Student: How can a nanobody cover exposed hydrophobic strands while accommodating the charged loops around them? That is the problem posed by this site on a TonB C-terminal domain-containing protein from Flavobacterium.

The target is: MKKLIALLLLFYATGAFSQSVATDVDNTIYDISVLDVKPSFSEGQEKLNFYINENGFAAQPKEKRNAKCFALFVVEKDGSLTDIKILGKSKVDARKSEGLIAMLQSLPKWNPGKRNGQQVRVLYVLPLGN

The starting nanobody is: EVQLVESGGGLVQPGGSLRLSCAASGRTSDIFSMAWFRQAPGQEREFVAGIIVVVGITLYADSVRGRFTNSRDNSKNTLYLQMNSLRAEDTAVYYCAAQTPASFYSMRDEEAYDYWGQGTLVTVSS

Predicted complex (target, then binder):
Amino acid sequence: MKKLIALLLLFYATGAFSQSVATDVDNTIYDISVLDVKPSFSEGQEKLNFYINENGFAAQPKEKRNAKCFALFVVEKDGSLTDIKILGKSKVDARKSEGLIAMLQSLPKWNPGKRNGQQVRVLYVLPLGN
Amino acid sequence: EVQLVESGGGLVQPGGSLRLSCAASGRTSDIFSMAWFRQAPGQEREFVAGIIVVVGITLYADSVRGRFTNSRDNSKNTLYLQMNSLRAEDTAVYYCAAQTPASFYSMRDEEAYDYWGQGTLVTVSS
Repeated sequence: MKKLIALLLLFYATGAFSQSVATDVDNTIYDISVLDVKPSFSEGQEKLNFYINENGFAAQPKEKRNAKCFALFVVEKDGSLTDIKILGKSKVDARKSEGLIAMLQSLPKWNPGKRNGQQVRVLYVLPLGN
Repeated sequence: EVQLVESGGGLVQPGGSLRLSCAASGRTSDIFSMAWFRQAPGQEREFVAGIIVVVGITLYADSVRGRFTNSRDNSKNTLYLQMNSLRAEDTAVYYCAAQTPASFYSMRDEEAYDYWGQGTLVTVSS
């Protein structure tokens, strides 16, 4: 009985303890609508638009619903970009997409988003024209 | 066309749990994202939880974060909402919605969603 009770408590405690003792590393991905500070390109939007245009895309459609495609990526806590995808209404040219992804990866780090004073991971949606 | 059918609503006590399902049919390969919205009596419809299908990233309203879990079974084209620790303020009609790439511009704005289910009622009452 003592060994069984101790085993149950250990099993119960290790399960709960392992999960509850983990410190608050917040790996949640947020979207920009719930942030105190939105992520931004460190050299500014005008420069970002220039790089987008150099890769054969139109930046900043007047209406977001008029976008022909989107660059989706995670802005990490350190401002690096991960999980970059180019998605569109129809098949996007693979070489054009690869070019844009390579360009985005080559840029200086972004200013990260913040929530409650803490840098957080952010899903960023960049609408693109042509 | 995409058709969405919600199920799993019902009456539950505070602190209880409920699992909603949304079965998608039709041209489901066109779905870019799916979401749950809810509307309480006399209130505007509000975003609850969403998922971007191709990448599996889930987003939540702050009021439900940590209590609700959004998930999708890709093989069945079914979106699930596991609702735990339910509160009276969670009482609402819950709607499943789907978005194509053509209309995508926001995960949270109901106007960005092309397809809607009929809704399923969730009542949290002691």

Tutor: Numbering runs sequentially along each chain. Initially, binder F32, I52 and F104 cover the target's F70, L72, L87, L123 and V125, while binder D62 and R108 form salt bridges with target R115 and D31. All structures and outcomes here come from comparing computed predictions, not from measurement.

Student: What do I52A, I57S and Y105L do as a first step?

Tutor: They are predicted to be severely damaging. Both isoleucines lie against target L123, and binder Y105 hydrogen-bonds to target R65. Smaller side chains probably give up that burial and bond, though the variant has no reliable pose to show it.

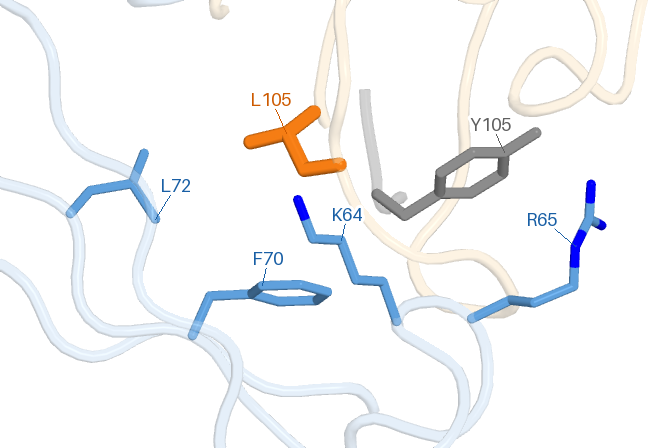
Y105L is overlaid on the parent's pose near target K64, R65, F70 and L72, with the old side chain gray, the new one orange and the target blue. Only one of the repeated predictions is pictured each time, with dashes for its possible hydrogen bonds; some don't hold up in repeat predictions, and the text doesn't count them.

Student: What about F32P, F104Y and Y105G?

Tutor: These are predicted to diminish binding greatly. Binder F32 covers target L72 and L87, and F104 covers target F70 and V125. The new contacts are uncertain, but proline and glycine remove two aromatic rings and may distort the loops.

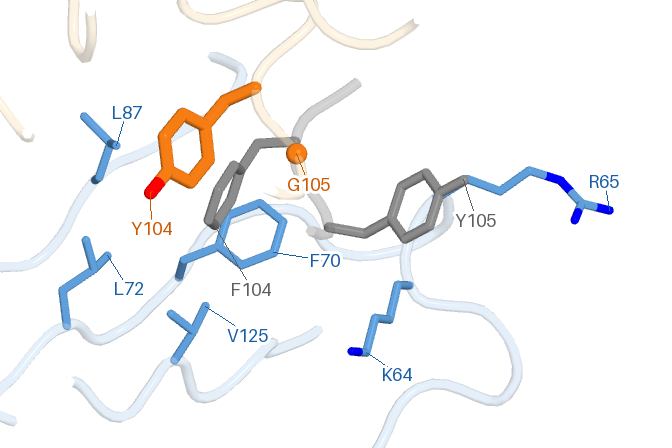
F104Y and Y105G are shown with target K64, R65, F70 and V125.

Student: And F32Y, L59W and F104H?

Tutor: Heavy damage is predicted, with no dependable pose. Tyrosine and histidine may bring unwelcome polarity to the hydrophobic strands, while tryptophan could crowd target D31, which binder L59 touches.

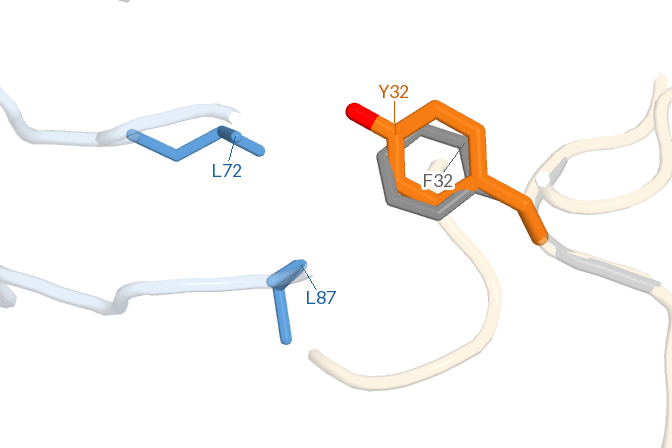
F32Y is overlaid on the parent's pose beside target L72 and L87.

Student: How do L59H, A102V and R108S fare?

Tutor: This step is predicted to be damaging. Serine cannot reproduce binder R108's salt bridge to target D31, but with three substitutions and an unsettled pose, the cause stays open.

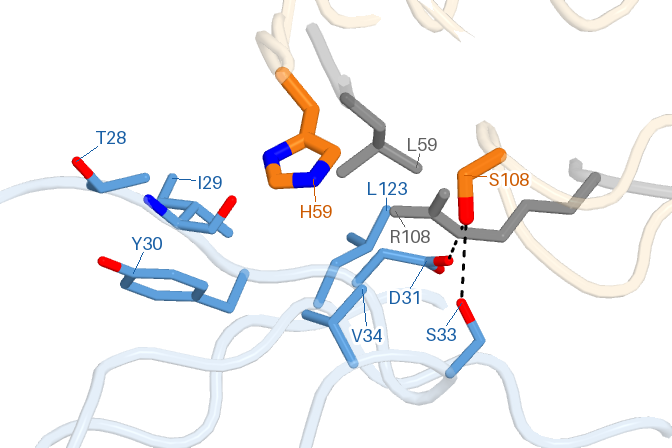
L59H and R108S appear near target I29, D31, S33 and V34.

Student: Suppose the substitutions are T58M, F104Y and R108K?

Tutor: Binding is predicted to diminish. Lysine keeps the charge facing target D31 but changes the hydrogen-bonding geometry, and tyrosine adds a hydroxyl near target F70. Either might matter, though the variant cannot be placed reliably.

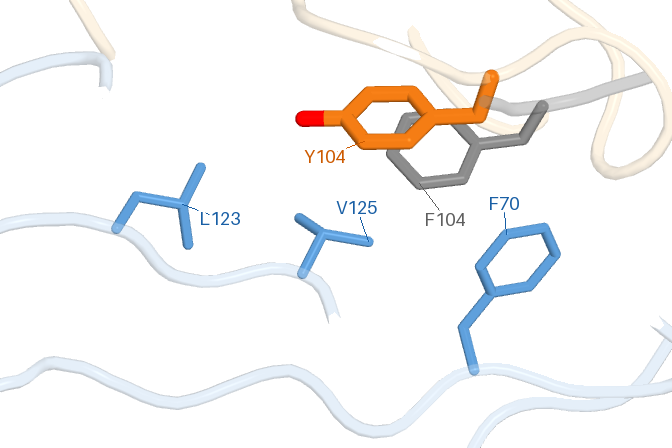
F104Y is shown with target F70, L123 and V125.

Student: What if R108K comes with T58E?

Tutor: That pair is predicted to be very damaging. Binder T58 only grazes target I29. A glutamate there might be repelled by nearby target D31, but no trustworthy pose supports this guess.

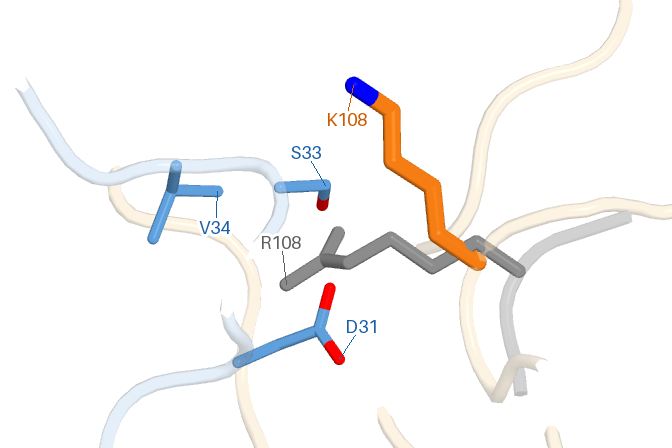
R108K sits beside target D31, S33 and V34.

Student: What follows from I52Y, F104L and R108V?

Tutor: They are predicted to diminish binding, and the placement is unclear. Tyrosine may be too bulky where binder I52 meets target L72 and L123, and valine cannot form a salt bridge with target D31.

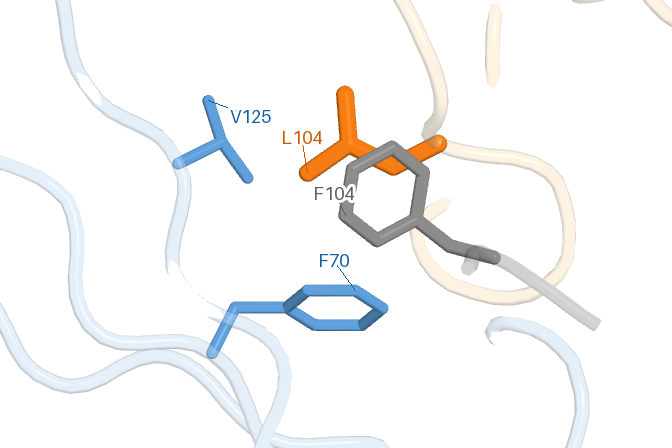
F104L is drawn with target F70 and V125.

Student: And from F32Q, F104V and Y105R?

Tutor: A large loss of binding is predicted, without a clear pose. Two rings leave the hydrophobic patch, and the arginine would face target K64 and R65, plausibly adding repulsion.

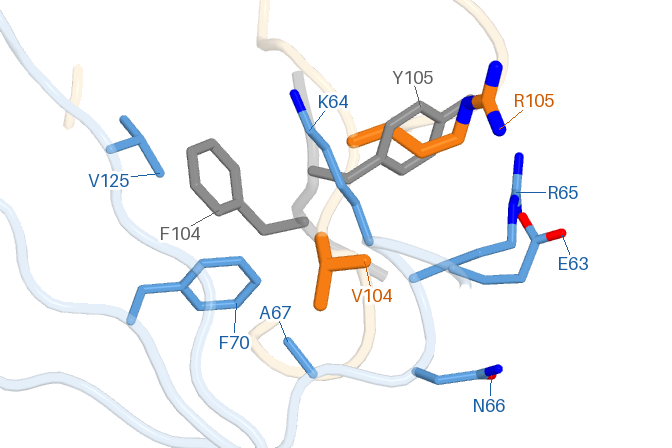
F104V and Y105R are overlaid on the parent's pose near target K64, R65, F70 and V125.

Student: How about I52T, F104I and E111W?

Tutor: These are predicted to be highly damaging. The first two probably thin the hydrophobic cover on the strands, and the third removes a negative charge near target R65. The new contacts are unresolved, and the starting design remains the parent sequence.

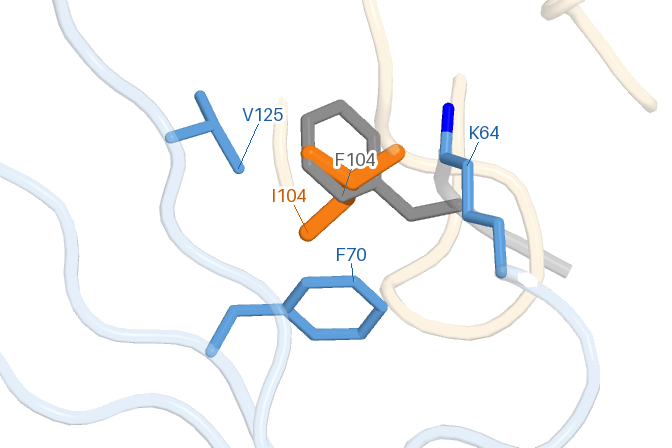
F104I appears with target K64, F70 and V125.

Student: What happens with V55T, F104P and M107F?

Tutor: They are predicted to boost binding greatly, and all three enter the parent sequence. Binder M107 has no consistent contact, whereas F107 rests on target L123 and V125. Proline still touches target F70, while threonine only brushes target K85. The new ring plausibly anchors CDR3 on the strands, although this step does not isolate it.

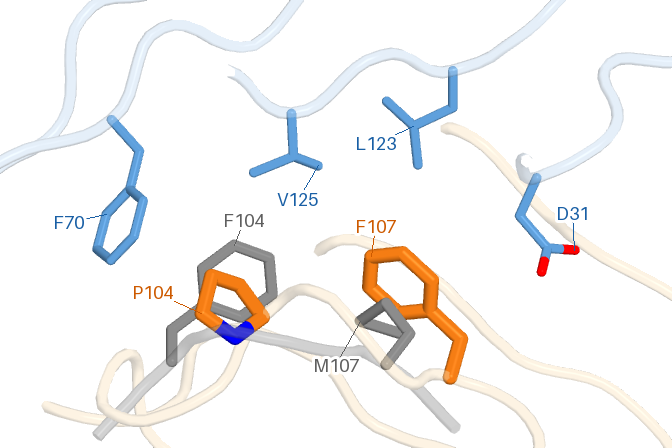
F104P and M107F are shown with target D31, F70, L123 and V125.

Student: From that parent, what do F32V, Y105F and F107Y do?

Tutor: The combination is predicted to be severely damaging. Valine loses target L72 and scarcely reaches L87, while binder F105 exchanges target K64 and P127 for F70. Binder Y107 retains target L123 and V125, but its hydroxyl may be costly to bury.

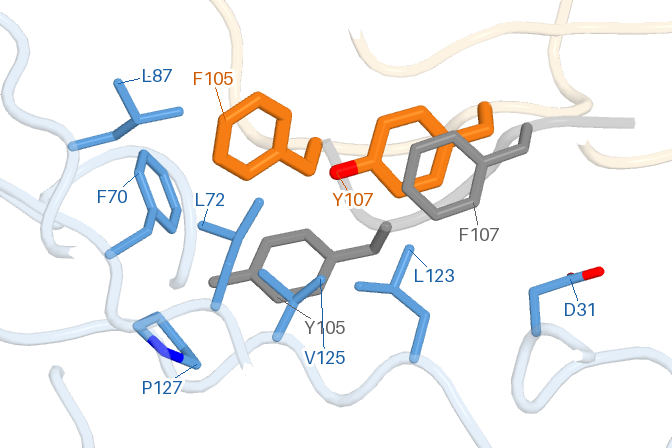
Y105F and F107Y appear among target F70, L123, V125 and P127.

Student: And T55W with Y105L?

Tutor: Predicted binding diminishes sharply. Tryptophan reaches target L72, D83 and K85, but leucine loses target K64 and P127, keeping V125. Either that loss or a bulky ring beside charged residues could be responsible.

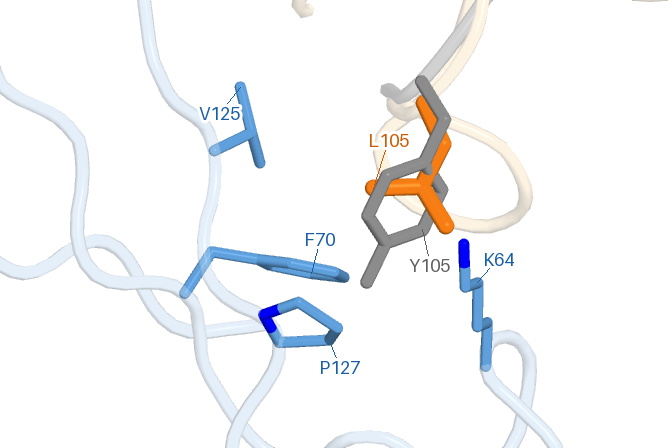
Y105L is drawn with target K64, F70, V125 and P127.

Student: What about I52V, A102V and R108F?

Tutor: This step is predicted to be advantageous and is carried forward. Binder F108 lies against target D31 and V34 without the old salt bridge, while binder S106 gains a hydrogen bond to D31, perhaps compensating. Binder V102 picks up target F70, and V52 loosens its contact with target L123.

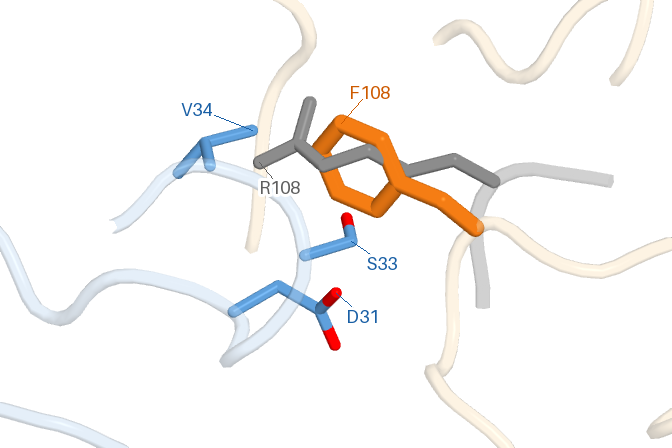
R108F is shown beside target D31, S33 and V34.

Student: What comes of T100V and Y105E?

Tutor: They are predicted to boost binding, and both join the parent sequence. Direct contacts explain little: position 100 has no stable partner before or after, and the glutamate only skims target I32, E63 and R65. Its charge may suit that arginine. CDR3 also seems to resettle, as binder P101 gains a backbone hydrogen bond with target K89, and binder F32 reaches target F70 while V102 and P104 leave it.

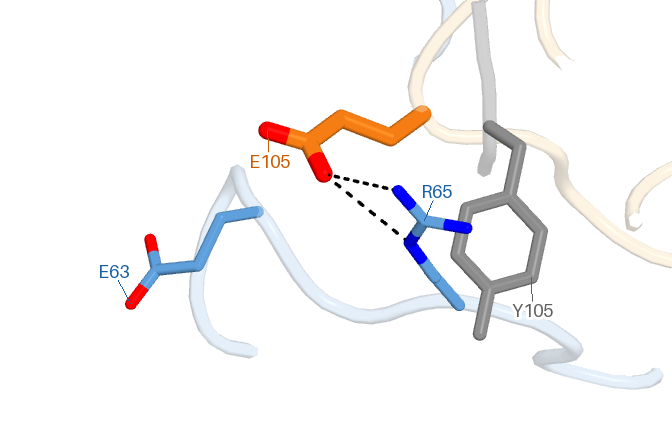
Y105E appears near target E63 and R65.

Student: How do T55W and I57L compare?

Tutor: They are predicted to be damaging. Leucine keeps target I29 and L123, and tryptophan spreads from target K85 onto L72, V74, D83 and L123. However, binder P101 loses its backbone bond, so the added bulk may shift the nanobody.

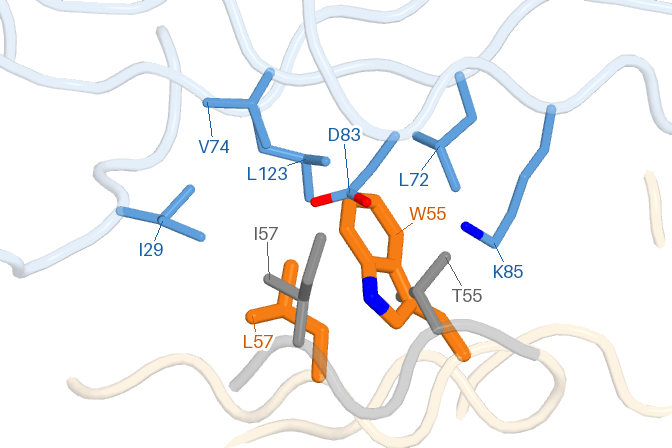
T55W and I57L are shown with target I29, L72, V74, D83, K85 and L123.

Student: And T58A with F107L?

Tutor: These are predicted to diminish binding. Position 58 stays marginal. Leucine preserves the backbone hydrogen bond to target D31 but loses the ring's contacts with target L72, L123 and V125, the likelier cause.

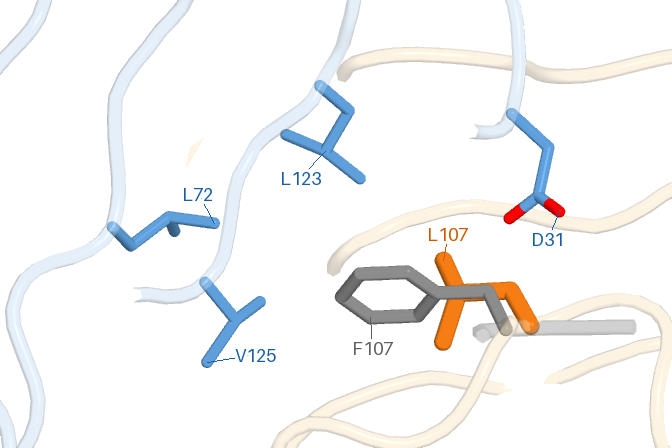
F107L is drawn with target D31, L72, L123 and V125.

Student: What do P101H and S103A do?

Tutor: The predicted effect is damaging. Histidine loses proline's contacts with target G88 and K89. Alanine still touches target F70, but serine's hydrogen bonds to the backbone of target K64, N66 and A67 disappear. Both losses probably loosen CDR3.

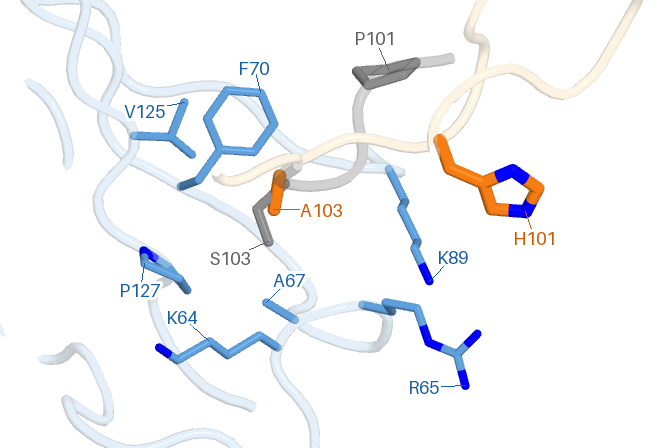
P101H and S103A appear with target K64, A67, F70 and K89.

Student: What about I57L with F107W?

Tutor: That pair is predicted to diminish binding greatly. Tryptophan keeps phenylalanine's partners, but leucine loses target L123, binder F32 loses target F70, and binder P101 loses its backbone bond. The larger ring may displace its neighbours, though I57L could share the blame.

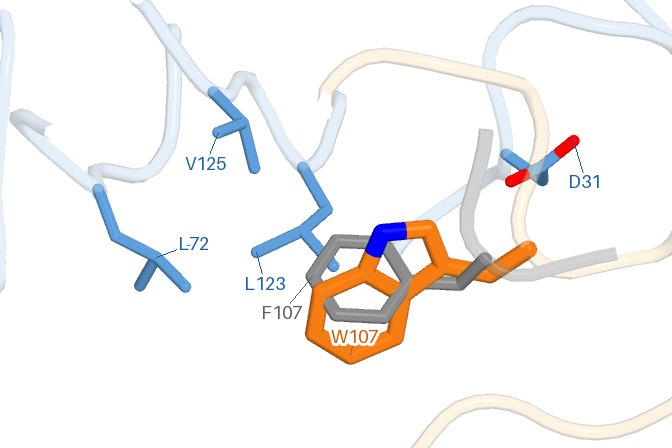
F107W is shown with target D31, L72, L123 and V125.

Student: Which design is best overall?

Tutor: The one carrying I52V, V55T, T100V, A102V, F104P, Y105E, M107F and R108F. It is predicted to bind far better than the start, with a confidently modelled interface.

Its sequence is: EVQLVESGGGLVQPGGSLRLSCAASGRTSDIFSMAWFRQAPGQEREFVAGIVVVTGITLYADSVRGRFTNSRDNSKNTLYLQMNSLRAEDTAVYYCAAQVPVSPESFFDEEAYDYWGQGTLVTVSS

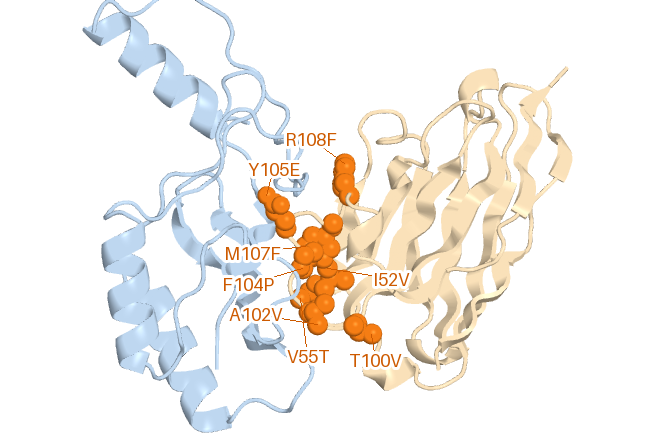
The final complex has the target in pale blue and the binder in pale orange, with substituted side chains as orange spheres.

Student: So what does this target want from a binder?

Tutor: The predictions favor a closely fitted hydrophobic centre. Phenylalanines at binder positions 32 and 107 cover target F70, L72, L87, L123 and V125, supported by the binder's aliphatic V54, I57 and L59 and a compact P104.

Around that centre, they favor polar partners for the loops. Binder P101 and S103 hydrogen-bond to the target's backbone, and binder S106 to target D31 and S33, with binder F108 alongside. The binder's acidic D109 and E111 pair with target R65, and its D62 with target R115.

They disfavor combinations that replace F32 or F107, put tryptophan at 55, change I57, or remove P101 and S103. Because substitutions always come in groups, each individual preference is an inference, and extra contacts alone do not ensure better predicted binding.